The target was a phage gp6-like head-tail connector protein from Bacillales, possibly a single domain of it.

Target sequence: MIHMTVDENIVKEFKEHVRISHDSENDSLKRKLVASYADIQEKCGSFDINKHSRGKELVFERTRYVINDALEYFDKNFISQLNSLSFELYEPSEEGASDETF

Starting nanobody (VHH), numbered sequentially along the chain, as is the target: QVQLVESGGGLVQAGGSLRLSCAASGRSSIPLFVGWFRQAPGKEREIVGAIRNFINRTYYADSVRGRVTISRDYAQNTVYLQMNSLKPEDTAVYYCAARYSRNSLRLSDPSSWDYWGQGTQVTVSS

Predicted complex (target, then binder):
Amino acid sequence: MIHMTVDENIVKEFKEHVRISHDSENDSLKRKLVASYADIQEKCGSFDINKHSRGKELVFERTRYVINDALEYFDKNFISQLNSLSFELYEPSEEGASDETF
Amino acid sequence: QVQLVESGGGLVQAGGSLRLSCAASGRSSIPLFVGWFRQAPGKEREIVGAIRNFINRTYYADSVRGRVTISRDYAQNTVYLQMNSLKPEDTAVYYCAARYSRNSLRLSDPSSWDYWGQGTQVTVSS
């Protein structure tokens, strides 16, 4: 079974990415990372954050935008990367989902 | 809060072409779907087509299939509806709409859409 969750290793990697050295915000950072992971997957398709480096980078960048109060700029600034990830993750089996039909 | 503005409507002869634009302003978050609807006098608002952003998949109603194309310019935050081989039956007010979430409602259900433009009139003369 593939485990597709934000674990403590992902939180640690993110803290290194944004140069946070303390542990006082770990629960808040984890919640933001979970929200970012859900958002990227809803936009682009499912992936395992522990195995997909490009997807993980986008989750990290979105989360950085969240903590800097800049989330409204994220989609526009990363549209090329979001489109590229979407193309990579596209699955024909997702066609005809109930909320994508007339 | 998002503001959608349609443009490009007008009077066109049957057999002609027209390109409608839906420009979004306000919050820069990109919706999951942008849809085009139309409403002729005395009729219910009906879907014309939609685009699923990011993967760029398009969907078209049978009544317009083969005659319309939806495309998107992410840099300009604008979605287009190219209409060709226009018929008098295409006369309607055309609306764009944005939908930010997936849910169990069909794309054709107007209640599944979060934001709507004010509409642009298209009139096709015979």
């Amino acid at each position: 079974m593939i485990h597709m969750t934000v674990d403590e290793n992902i939180v640690k990697e993110f803290k290194e990415h944004v140069r946070i050295s303390h542990d006082s915000e770990n629960d808040s950072l984890k919640r933001k990372l979970v929200a970012s992971y859900a958002d990227i997957q809803e936009k682009c398709g499912s992936f395992d954050i522990n195995k997909h480096s490009r997807g993980k980078e986008l989750v990290f960048e979105r989360t950085r935008y969240v903590i800097n109060d800049a989330l409204e700029y994220f989609d526009k600034n990363f549209i090329s990367q979001l489109n590229s990830l979407s193309f990579e993750l596209y699955e024909p089996s997702e066609e005809g989902a109930s909320d994508e039909t007339f | 809060q998002v503001q959608l503005v349609e443009s490009g409507g007008g009077l066109v002869q049957a057999g002609g072409s027209l390109r409608l634009s839906c420009a979004a302003s306000g919050r820069s978050s990109i919706p999951l779907f942008v849809g085009w609807f139309r409403q002729a006098p005395g009729k219910e608002r009906e879907i014309v087509g939609a685009i699923r952003n990011f993967i760029n998949r398009t969907y078209y109603a049978d009544s317009v299939r083969g005659r319309v194309t939806i495309s998107r310019d992410y840099a300009q935050n604008t979605v287009y509806l190219q209409m060709n081989s226009l018929k008098p039956e295409d006369t309607a007010v055309y609306y764009c709409a944005a939908r930010y979430s997936r849910n169990s409602l069909r794309l054709s259900d107007p209640s599944s859409w979060d934001y709507w433009g004010q509409g642009t009139q298209v009139t096709v003369s015979s």

None of these binders was made or assayed, so every structure and every effect on binding is a prediction.

## Candidate 1: Phe54Leu/Asn103Gly

The starting nanobody served as the first reference. Its Phe54, in CDR2, lay against the target's helical residues Lys43, Ile79 and Leu82, while the backbone of Asn103, in CDR3, hydrogen-bonded to target Asp99.

With both swaps, the nanobody was predicted to bind worse. The model could not place it with confidence, leaving no new contacts to read. Leucine may have covered the hydrophobic patch less fully, or glycine may have loosened CDR3, but the two effects could not be separated.

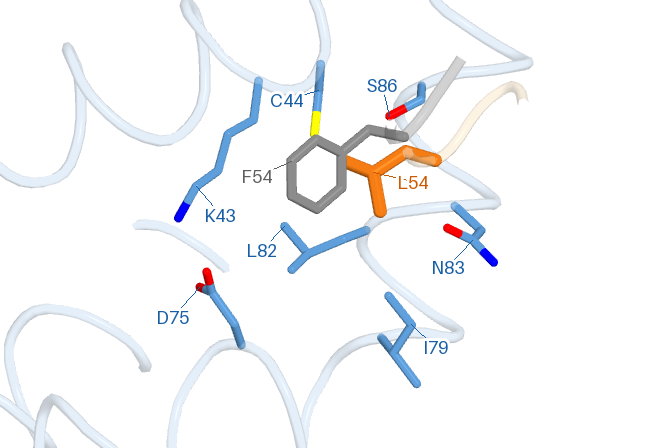
The Phe54Leu swap near target Lys43, Ile79 and Leu82, with the old side chain in gray, the new one in orange and target residues in blue. Throughout, dashed lines are the polar contacts of just the one model drawn; a bond that most other predictions lack is treated as absent in the text.

## Candidate 2: Ile55Asn

Ile55, the next residue in CDR2, rested on Ser86 in a target helix. Computed binding went down when it became asparagine, and no reliable arrangement of the complex emerged. Asparagine is similar in size but polar, so the site probably preferred a hydrocarbon surface to an amide that needs hydrogen-bond partners.

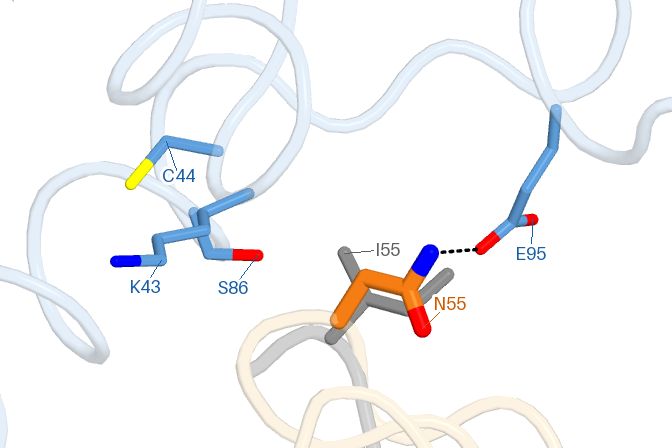
The Ile55Asn swap, shown with target Lys43, Cys44, Ser86 and Glu95.

## Candidate 3: Ser29Val

Ser29, in CDR1, only grazed target Asp75. Predicted binding was essentially unchanged with valine in its place. The new side chain brushed target Glu72 and Asp75 without settling against either, which suggested room for a small residue but little to gain from it. The reference kept its serine.

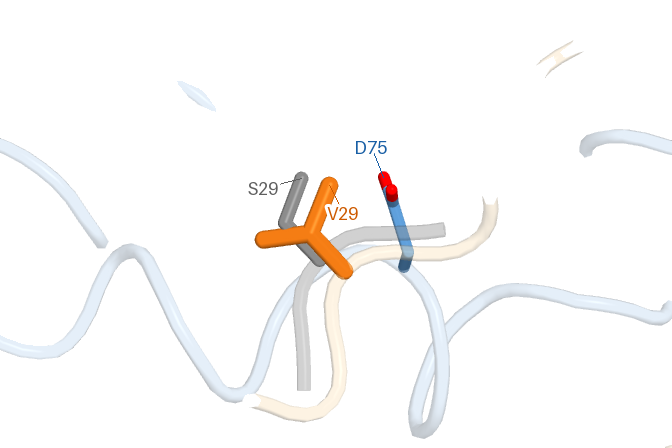
The Ser29Val swap beside target Asp75.

## Candidate 4: Leu32Gly/Arg57Thr

Leu32, in CDR1, made marginal contact with target Glu42 and Lys43. Arg57, in CDR2, leaned on target Glu95 and formed a salt bridge with it.

The modelled interface deteriorated sharply, and the nanobody's position became uncertain. Both swaps shortened side chains, and glycine also frees the backbone. Lost contact surface or a floppier CDR1 could have been responsible, though neither swap could be blamed individually.

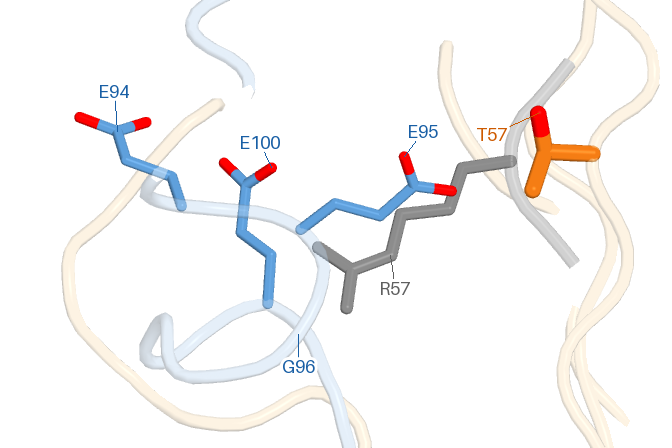
The Arg57Thr swap, shown with target Glu94, Glu95, Gly96 and Glu100.

## Candidate 5: Tyr59Ser/Arg102Gly

Tyr59, in CDR2, hydrogen-bonded to Glu100 in the target's C-terminal tail and lay against both that residue and Phe102. The binder's Arg102, in CDR3, formed a salt bridge with the same glutamate and a backbone hydrogen bond to target Glu42.

By the model, this candidate was about as likely to bind as the reference, and it was not adopted. Ser59 still touched target Phe102, and Gly102 kept the backbone bond to Glu42. Both positions lost their links to target Glu100, so those links appeared dispensable at this stage.

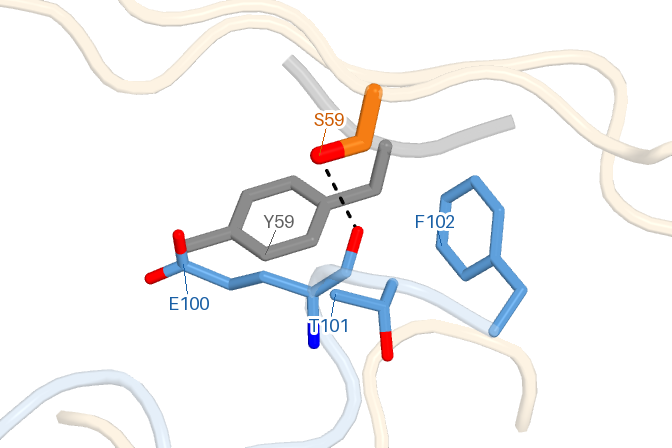
The Tyr59Ser swap next to target Glu100, Thr101 and Phe102.

## Candidate 6: Arg57Tyr

This swap replaced the CDR2 arginine that paired with target Glu95. The result was predicted to bind better and became the reference.

Tyr57 gave up the salt bridge and settled against target Phe102, while binder Ser108 lost its contact with that ring. An exposed salt bridge competes with water and is often worth little, so aromatic packing may have been the better use of this position.

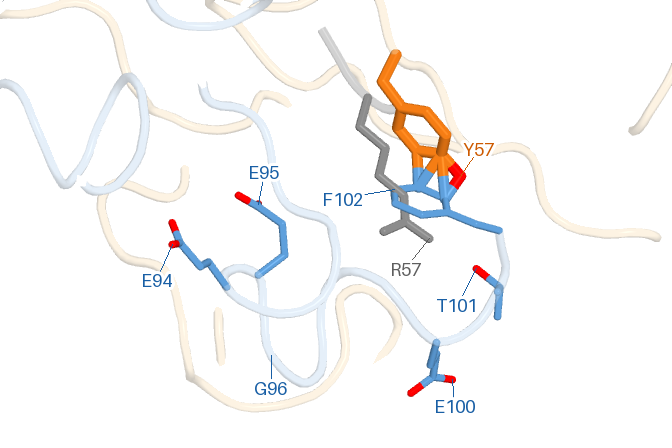
The Arg57Tyr swap, shown with target Glu95, Glu100 and Phe102.

## Candidate 7: Ile55Leu

In the new reference, binder Ile55 touched target Ser86 and Tyr90. Leucine raised computed binding and was carried forward.

Leu55 retained both contacts and also reached target Phe87. Elsewhere, binder Arg102 gained a salt bridge with target Glu95. Leucine branches one carbon farther from the backbone than isoleucine, which probably suited this aromatic patch while preserving the hydrophobicity that asparagine had lacked.

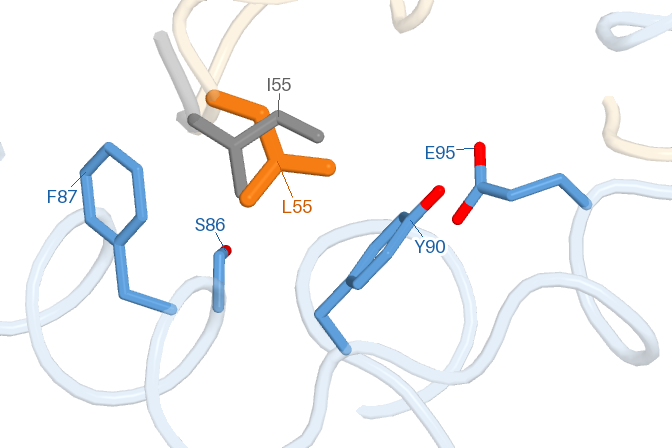
The Ile55Leu swap beside target Ser86, Phe87 and Tyr90.

## Candidate 8: Arg102Ser

Binder Arg102 now lay along target Glu42, hydrogen-bonded to the backbones of Glu42 and Glu94, and paired with Glu95. Shortening it to serine reduced predicted binding.

Ser102 held on to target Glu42 but no longer reached Glu94 or Glu95. Binder Leu55 also slipped off target Phe87, and Arg106 lost a salt bridge to Glu100. Glycine had been tolerated here in candidate 5, alongside another swap, so the arginine seemed to matter more once it engaged Glu94 and Glu95.

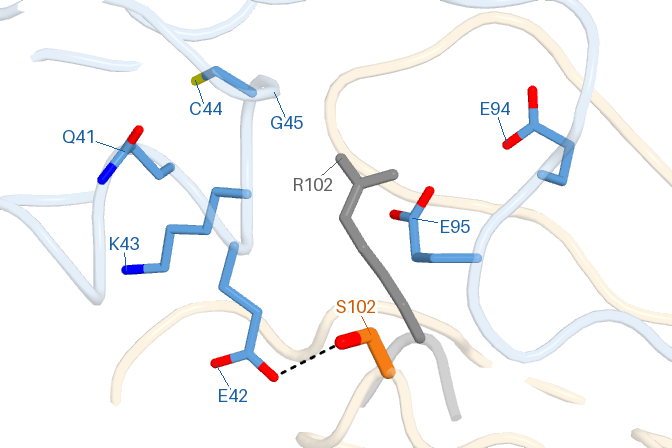
The Arg102Ser swap, shown with target Glu42, Glu94 and Glu95.

## Candidate 9: Leu55Pro

Binder Leu55 sat against target Ser86, Phe87 and Tyr90. With proline there, the nanobody was much less likely to bind, by the model.

Pro55 touched the same residues, so its own contacts did not explain the drop. Nearby, binder Arg52 lost its hydrogen bond to the target Lys43 backbone, and Asn56 left Phe87. Proline restricts the backbone and lacks an amide hydrogen, so it may have distorted CDR2.

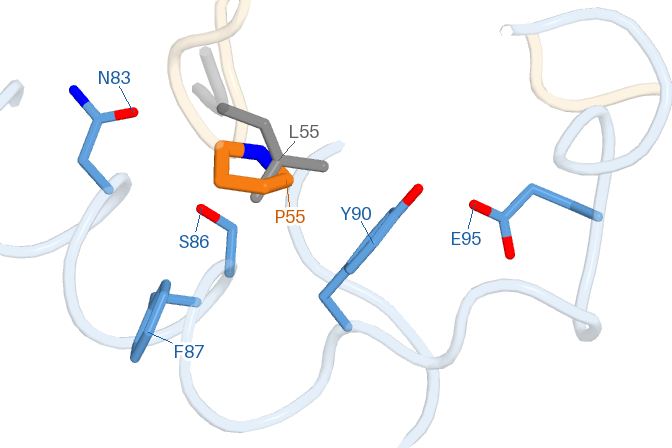
The Leu55Pro swap next to target Ser86, Phe87 and Tyr90.

## Candidate 10: Leu32Arg/Phe33Tyr

In CDR1, Leu32 rested on target Lys43, and Phe33 just skimmed target Glu95. The modelled interface improved with this pair, and both swaps entered the reference.

Arg32 formed a salt bridge with target Glu95 and hydrogen bonds to the backbones of Glu42 and Glu94. Tyr33 hydrogen-bonded to Glu95 and the Gly96 backbone. Some contacts elsewhere were lost, including that of binder Phe54 with target Ile79. Both swaps supplied hydrogen-bond donors to an acidic region rich in acceptors, a plausible source of the gain, although their separate shares remained unknown.

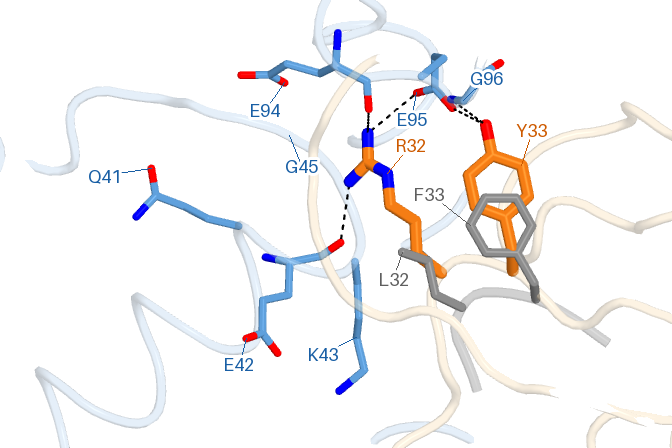
The Leu32Arg/Phe33Tyr swaps, shown with target Glu42, Glu94, Glu95 and Gly96.

## Candidate 11: Asn103Leu/Ser104Thr

In CDR3, Asn103 made backbone-to-backbone hydrogen bonds with target Glu94 and Gly96. Ser104 had only glancing contact with target Ser93 and Glu95 through Ala97. Computed binding went up, making this candidate the reference.

Leu103 kept the backbone bonds and added packing against target Glu95 and Gly96, whereas Thr104 had no consistent partner. Binder Arg32 gained a salt bridge to target Glu94 and a hydrogen bond to the Gln41 backbone, and Tyr33 switched from the backbone of Gly96 to that of Glu94. Leucine may have shielded the backbone bonds from water, but threonine could also have helped by shaping the loop.

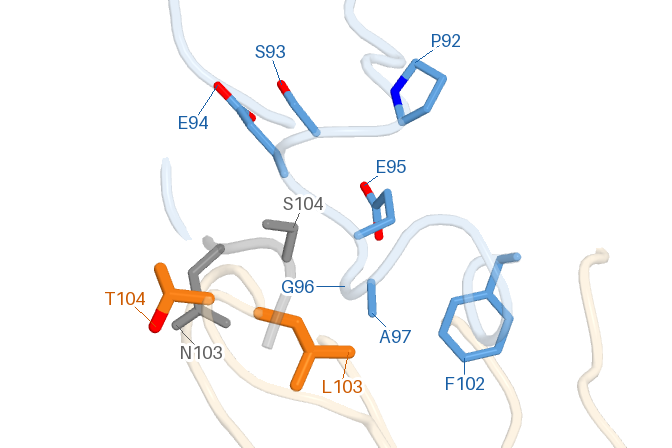
The Asn103Leu/Ser104Thr swaps beside target Ser93, Glu94, Glu95, Gly96 and Ala97.

## Candidate 12: Arg102Asn

By this point, binder Arg102 lay against target Glu94 and formed a salt bridge with it. The asparagine version was predicted to bind far worse.

Asn102 scarcely reached Glu94. Binder Arg32 and Tyr33 also lost the links to target Glu94 and Gln41 that they had just acquired. As with serine, a short neutral side chain apparently could not replace arginine's reach and charge once CDR3 engaged this acidic stretch.

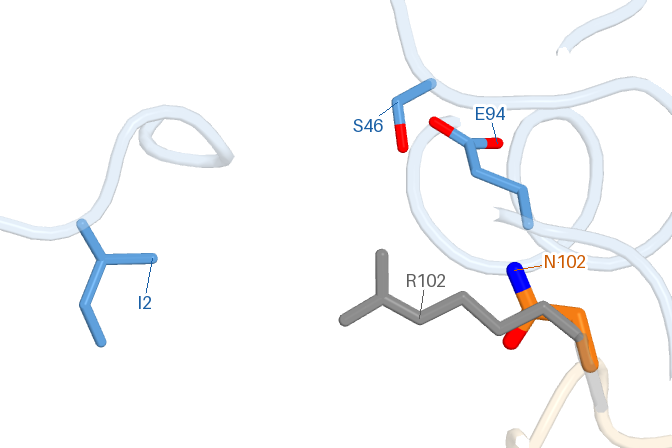
The Arg102Asn swap, shown with target Ile2, Ser46 and Glu94.

## Candidate 13: Leu105Phe

Leu105, in CDR3, lightly touched target Gly96 and Ala97. Predicted binding was reduced by the swap to phenylalanine.

Phe105 made closer contact with both residues and added backbone hydrogen bonds to target Gly96 and Ser98. However, binder Arg102 stopped lying against target Glu94, and Arg32 lost its salt bridge there. The local gains may have come at the cost of more valuable interactions nearby.

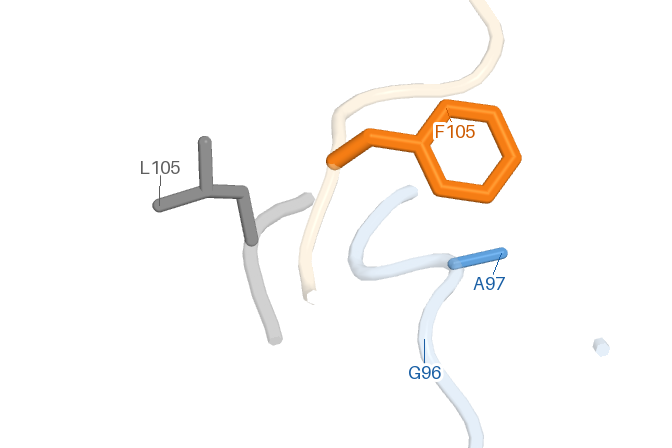
The Leu105Phe swap next to target Gly96 and Ala97.

## Candidate 14: Tyr59Glu/Leu103Tyr

Binder Tyr59 lay against target Glu100 and Phe102. Binder Leu103 covered target Glu95 and Gly96, with backbone bonds to Glu94 and Gly96. Computed binding fell steeply when both were replaced.

Glu59 retained only the Phe102 contact, and Tyr103 found no lasting partner. Glutamate could have been repelled by the acidic tail, and tyrosine may have been too bulky to preserve the backbone pairing. Either swap, or both, could have caused the loss.

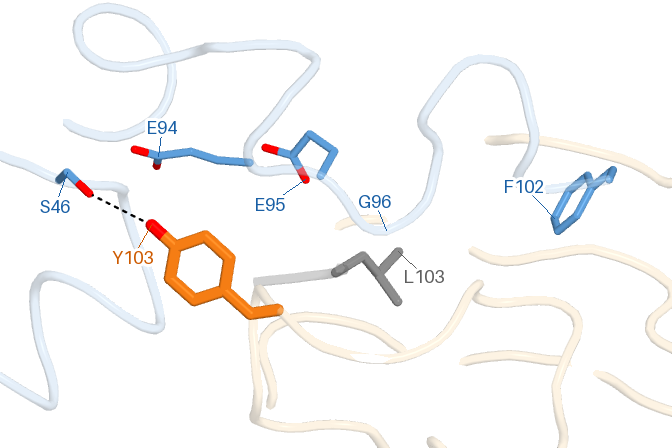
The Leu103Tyr swap, shown with target Glu94, Glu95 and Gly96.

## Candidate 15: Ser29His

Binder Ser29 now sat at the fringe of target Asp39, Lys43 and Asp75. Histidine made the nanobody far less likely to bind, by the model.

His29 only brushed target Arg62 and Asp75, while binder Arg32 and Leu103 lost interactions with target Glu94. Since the smaller valine had been tolerated in an earlier reference, the ring may have shifted CDR1, though its sparse contacts showed no clear cause.

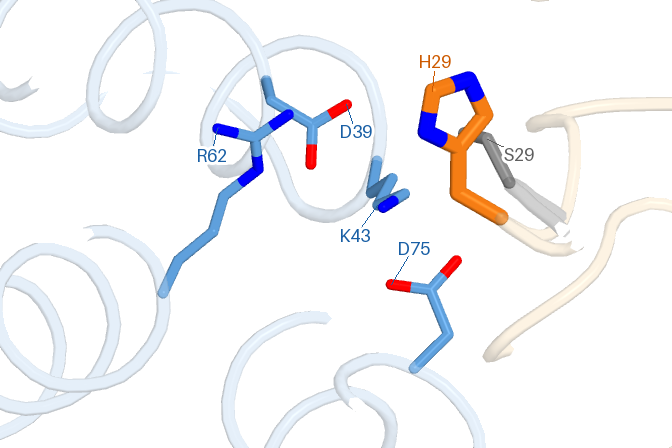
The Ser29His swap among target Asp39, Lys43, Arg62 and Asp75.

## Candidate 16: Ser108Arg

Ser108, in CDR3, hydrogen-bonded to target Glu100 through both its backbone and its side chain. With arginine, the modelled interface deteriorated.

Arg108 formed no salt bridge with Glu100. It instead lay on target Phe102 and bonded to its backbone, and binder Arg32 and Tyr33 lost links to target Glu94. Serine's short reach probably fitted this spot better than a long chain, even one of complementary charge.

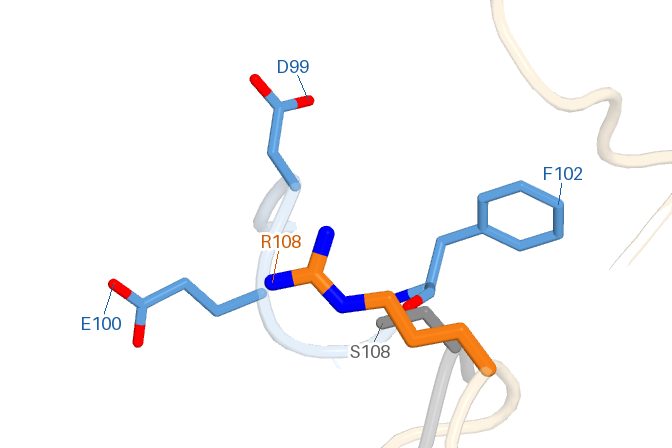
The Ser108Arg swap beside target Asp99, Glu100 and Phe102.

## Candidate 17: Ser29Leu

This swap replaced the CDR1 serine that loosely bordered target Asp39, Lys43 and Asp75. The candidate was predicted to bind much worse.

Leu29 nestled against target Leu71 and Asp75, but binder Ser28 left target Glu72, and Arg32 lost its links to Gln41 and Glu94. Taken with valine and histidine, this suggested that larger side chains here displaced CDR1, even when they found contacts of their own.

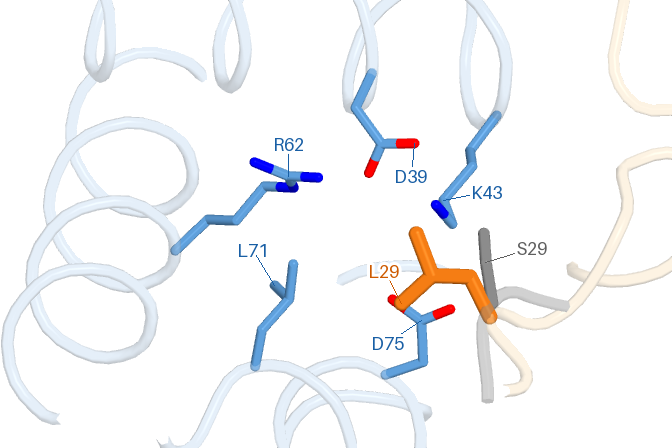
The Ser29Leu swap, shown with target Lys43, Leu71 and Asp75.

## Candidate 18: Tyr100His/Arg106Asn

In CDR3, Tyr100 made slight contact with target Glu42. Arg106 lay along target Ala97 and Glu100 and formed salt bridges with Asp99 and Glu100. Predicted binding was greatly reduced by the pair.

His100 remained as peripheral as the tyrosine, and Asn106 had no stable hold on the target. Losing the arginine's grip on the acidic tail was a plausible cause, but an effect of histidine on the loop's shape could not be excluded.

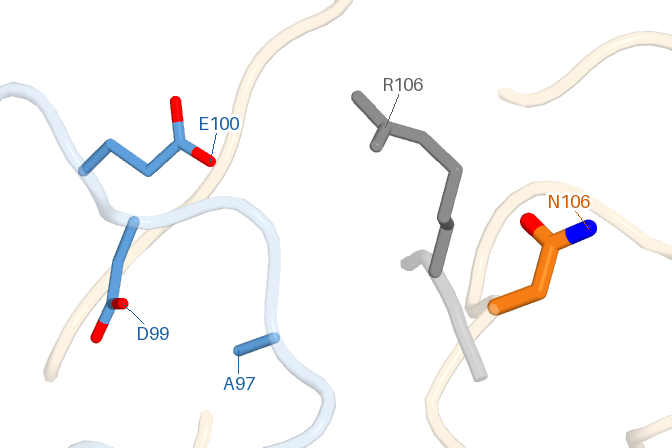
The Arg106Asn swap next to target Ala97, Asp99 and Glu100.

## The final design and what the target wants

Candidate 11 was the best overall, carrying Leu32Arg/Phe33Tyr/Ile55Leu/Arg57Tyr/Asn103Leu/Ser104Thr. It was predicted to bind far better than the starting nanobody, with a confidently modelled interface.

Final sequence: QVQLVESGGGLVQAGGSLRLSCAASGRSSIPRYVGWFRQAPGKEREIVGAIRNFLNYTYYADSVRGRVTISRDYAQNTVYLQMNSLKPEDTAVYYCAARYSRLTLRLSDPSSWDYWGQGTQVTVSS

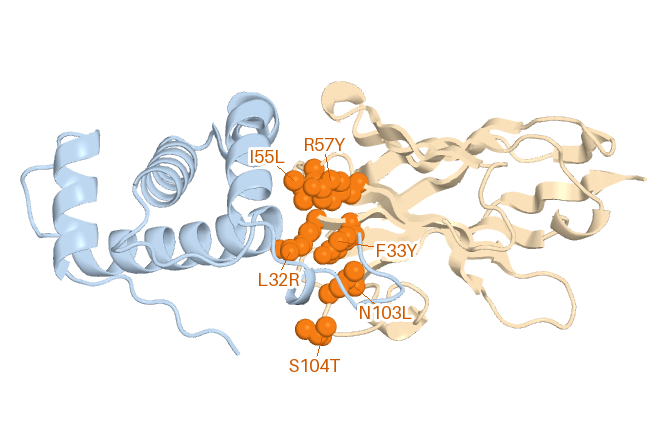
The whole final complex, with the target in pale blue, the binder in pale orange and the side chains that differ from the start as orange spheres.

The predictions favored positive charge and hydrogen-bond donors against the target's acidic stretch from Glu94 to Glu100. Binder Arg32, Tyr33, Arg52 and Arg102 engaged Glu94 or Glu95, while Arg106 and the small Ser108 held the Asp99 and Glu100 end. Leu103 combined backbone pairing with nonpolar cover over Glu95 and Gly96. Of these residues, only Arg102 and Ser108 were tested by single swaps. Arg32's links to target Gln41 and Glu94 vanished in every candidate after the eleventh, so they may have been important, or simply a fragile detail of the model.

On the target's nonpolar surfaces, the predictions favored hydrophobic and aromatic CDR2 residues: leucine at 55 against Ser86, Phe87 and Tyr90, and tyrosine at 57 against Tyr90 and Phe102. The retained Phe54 covered target Lys43 and Leu82, and binder Tyr59 and Leu107 helped surround target Phe102.

The predictions argued against asparagine or proline at binder position 55, bulky side chains at 29, phenylalanine at 105, arginine at 108, and short neutral residues at 102 once it engaged Glu94 or Glu95. They favored new contacts only when the surrounding interface stayed largely intact.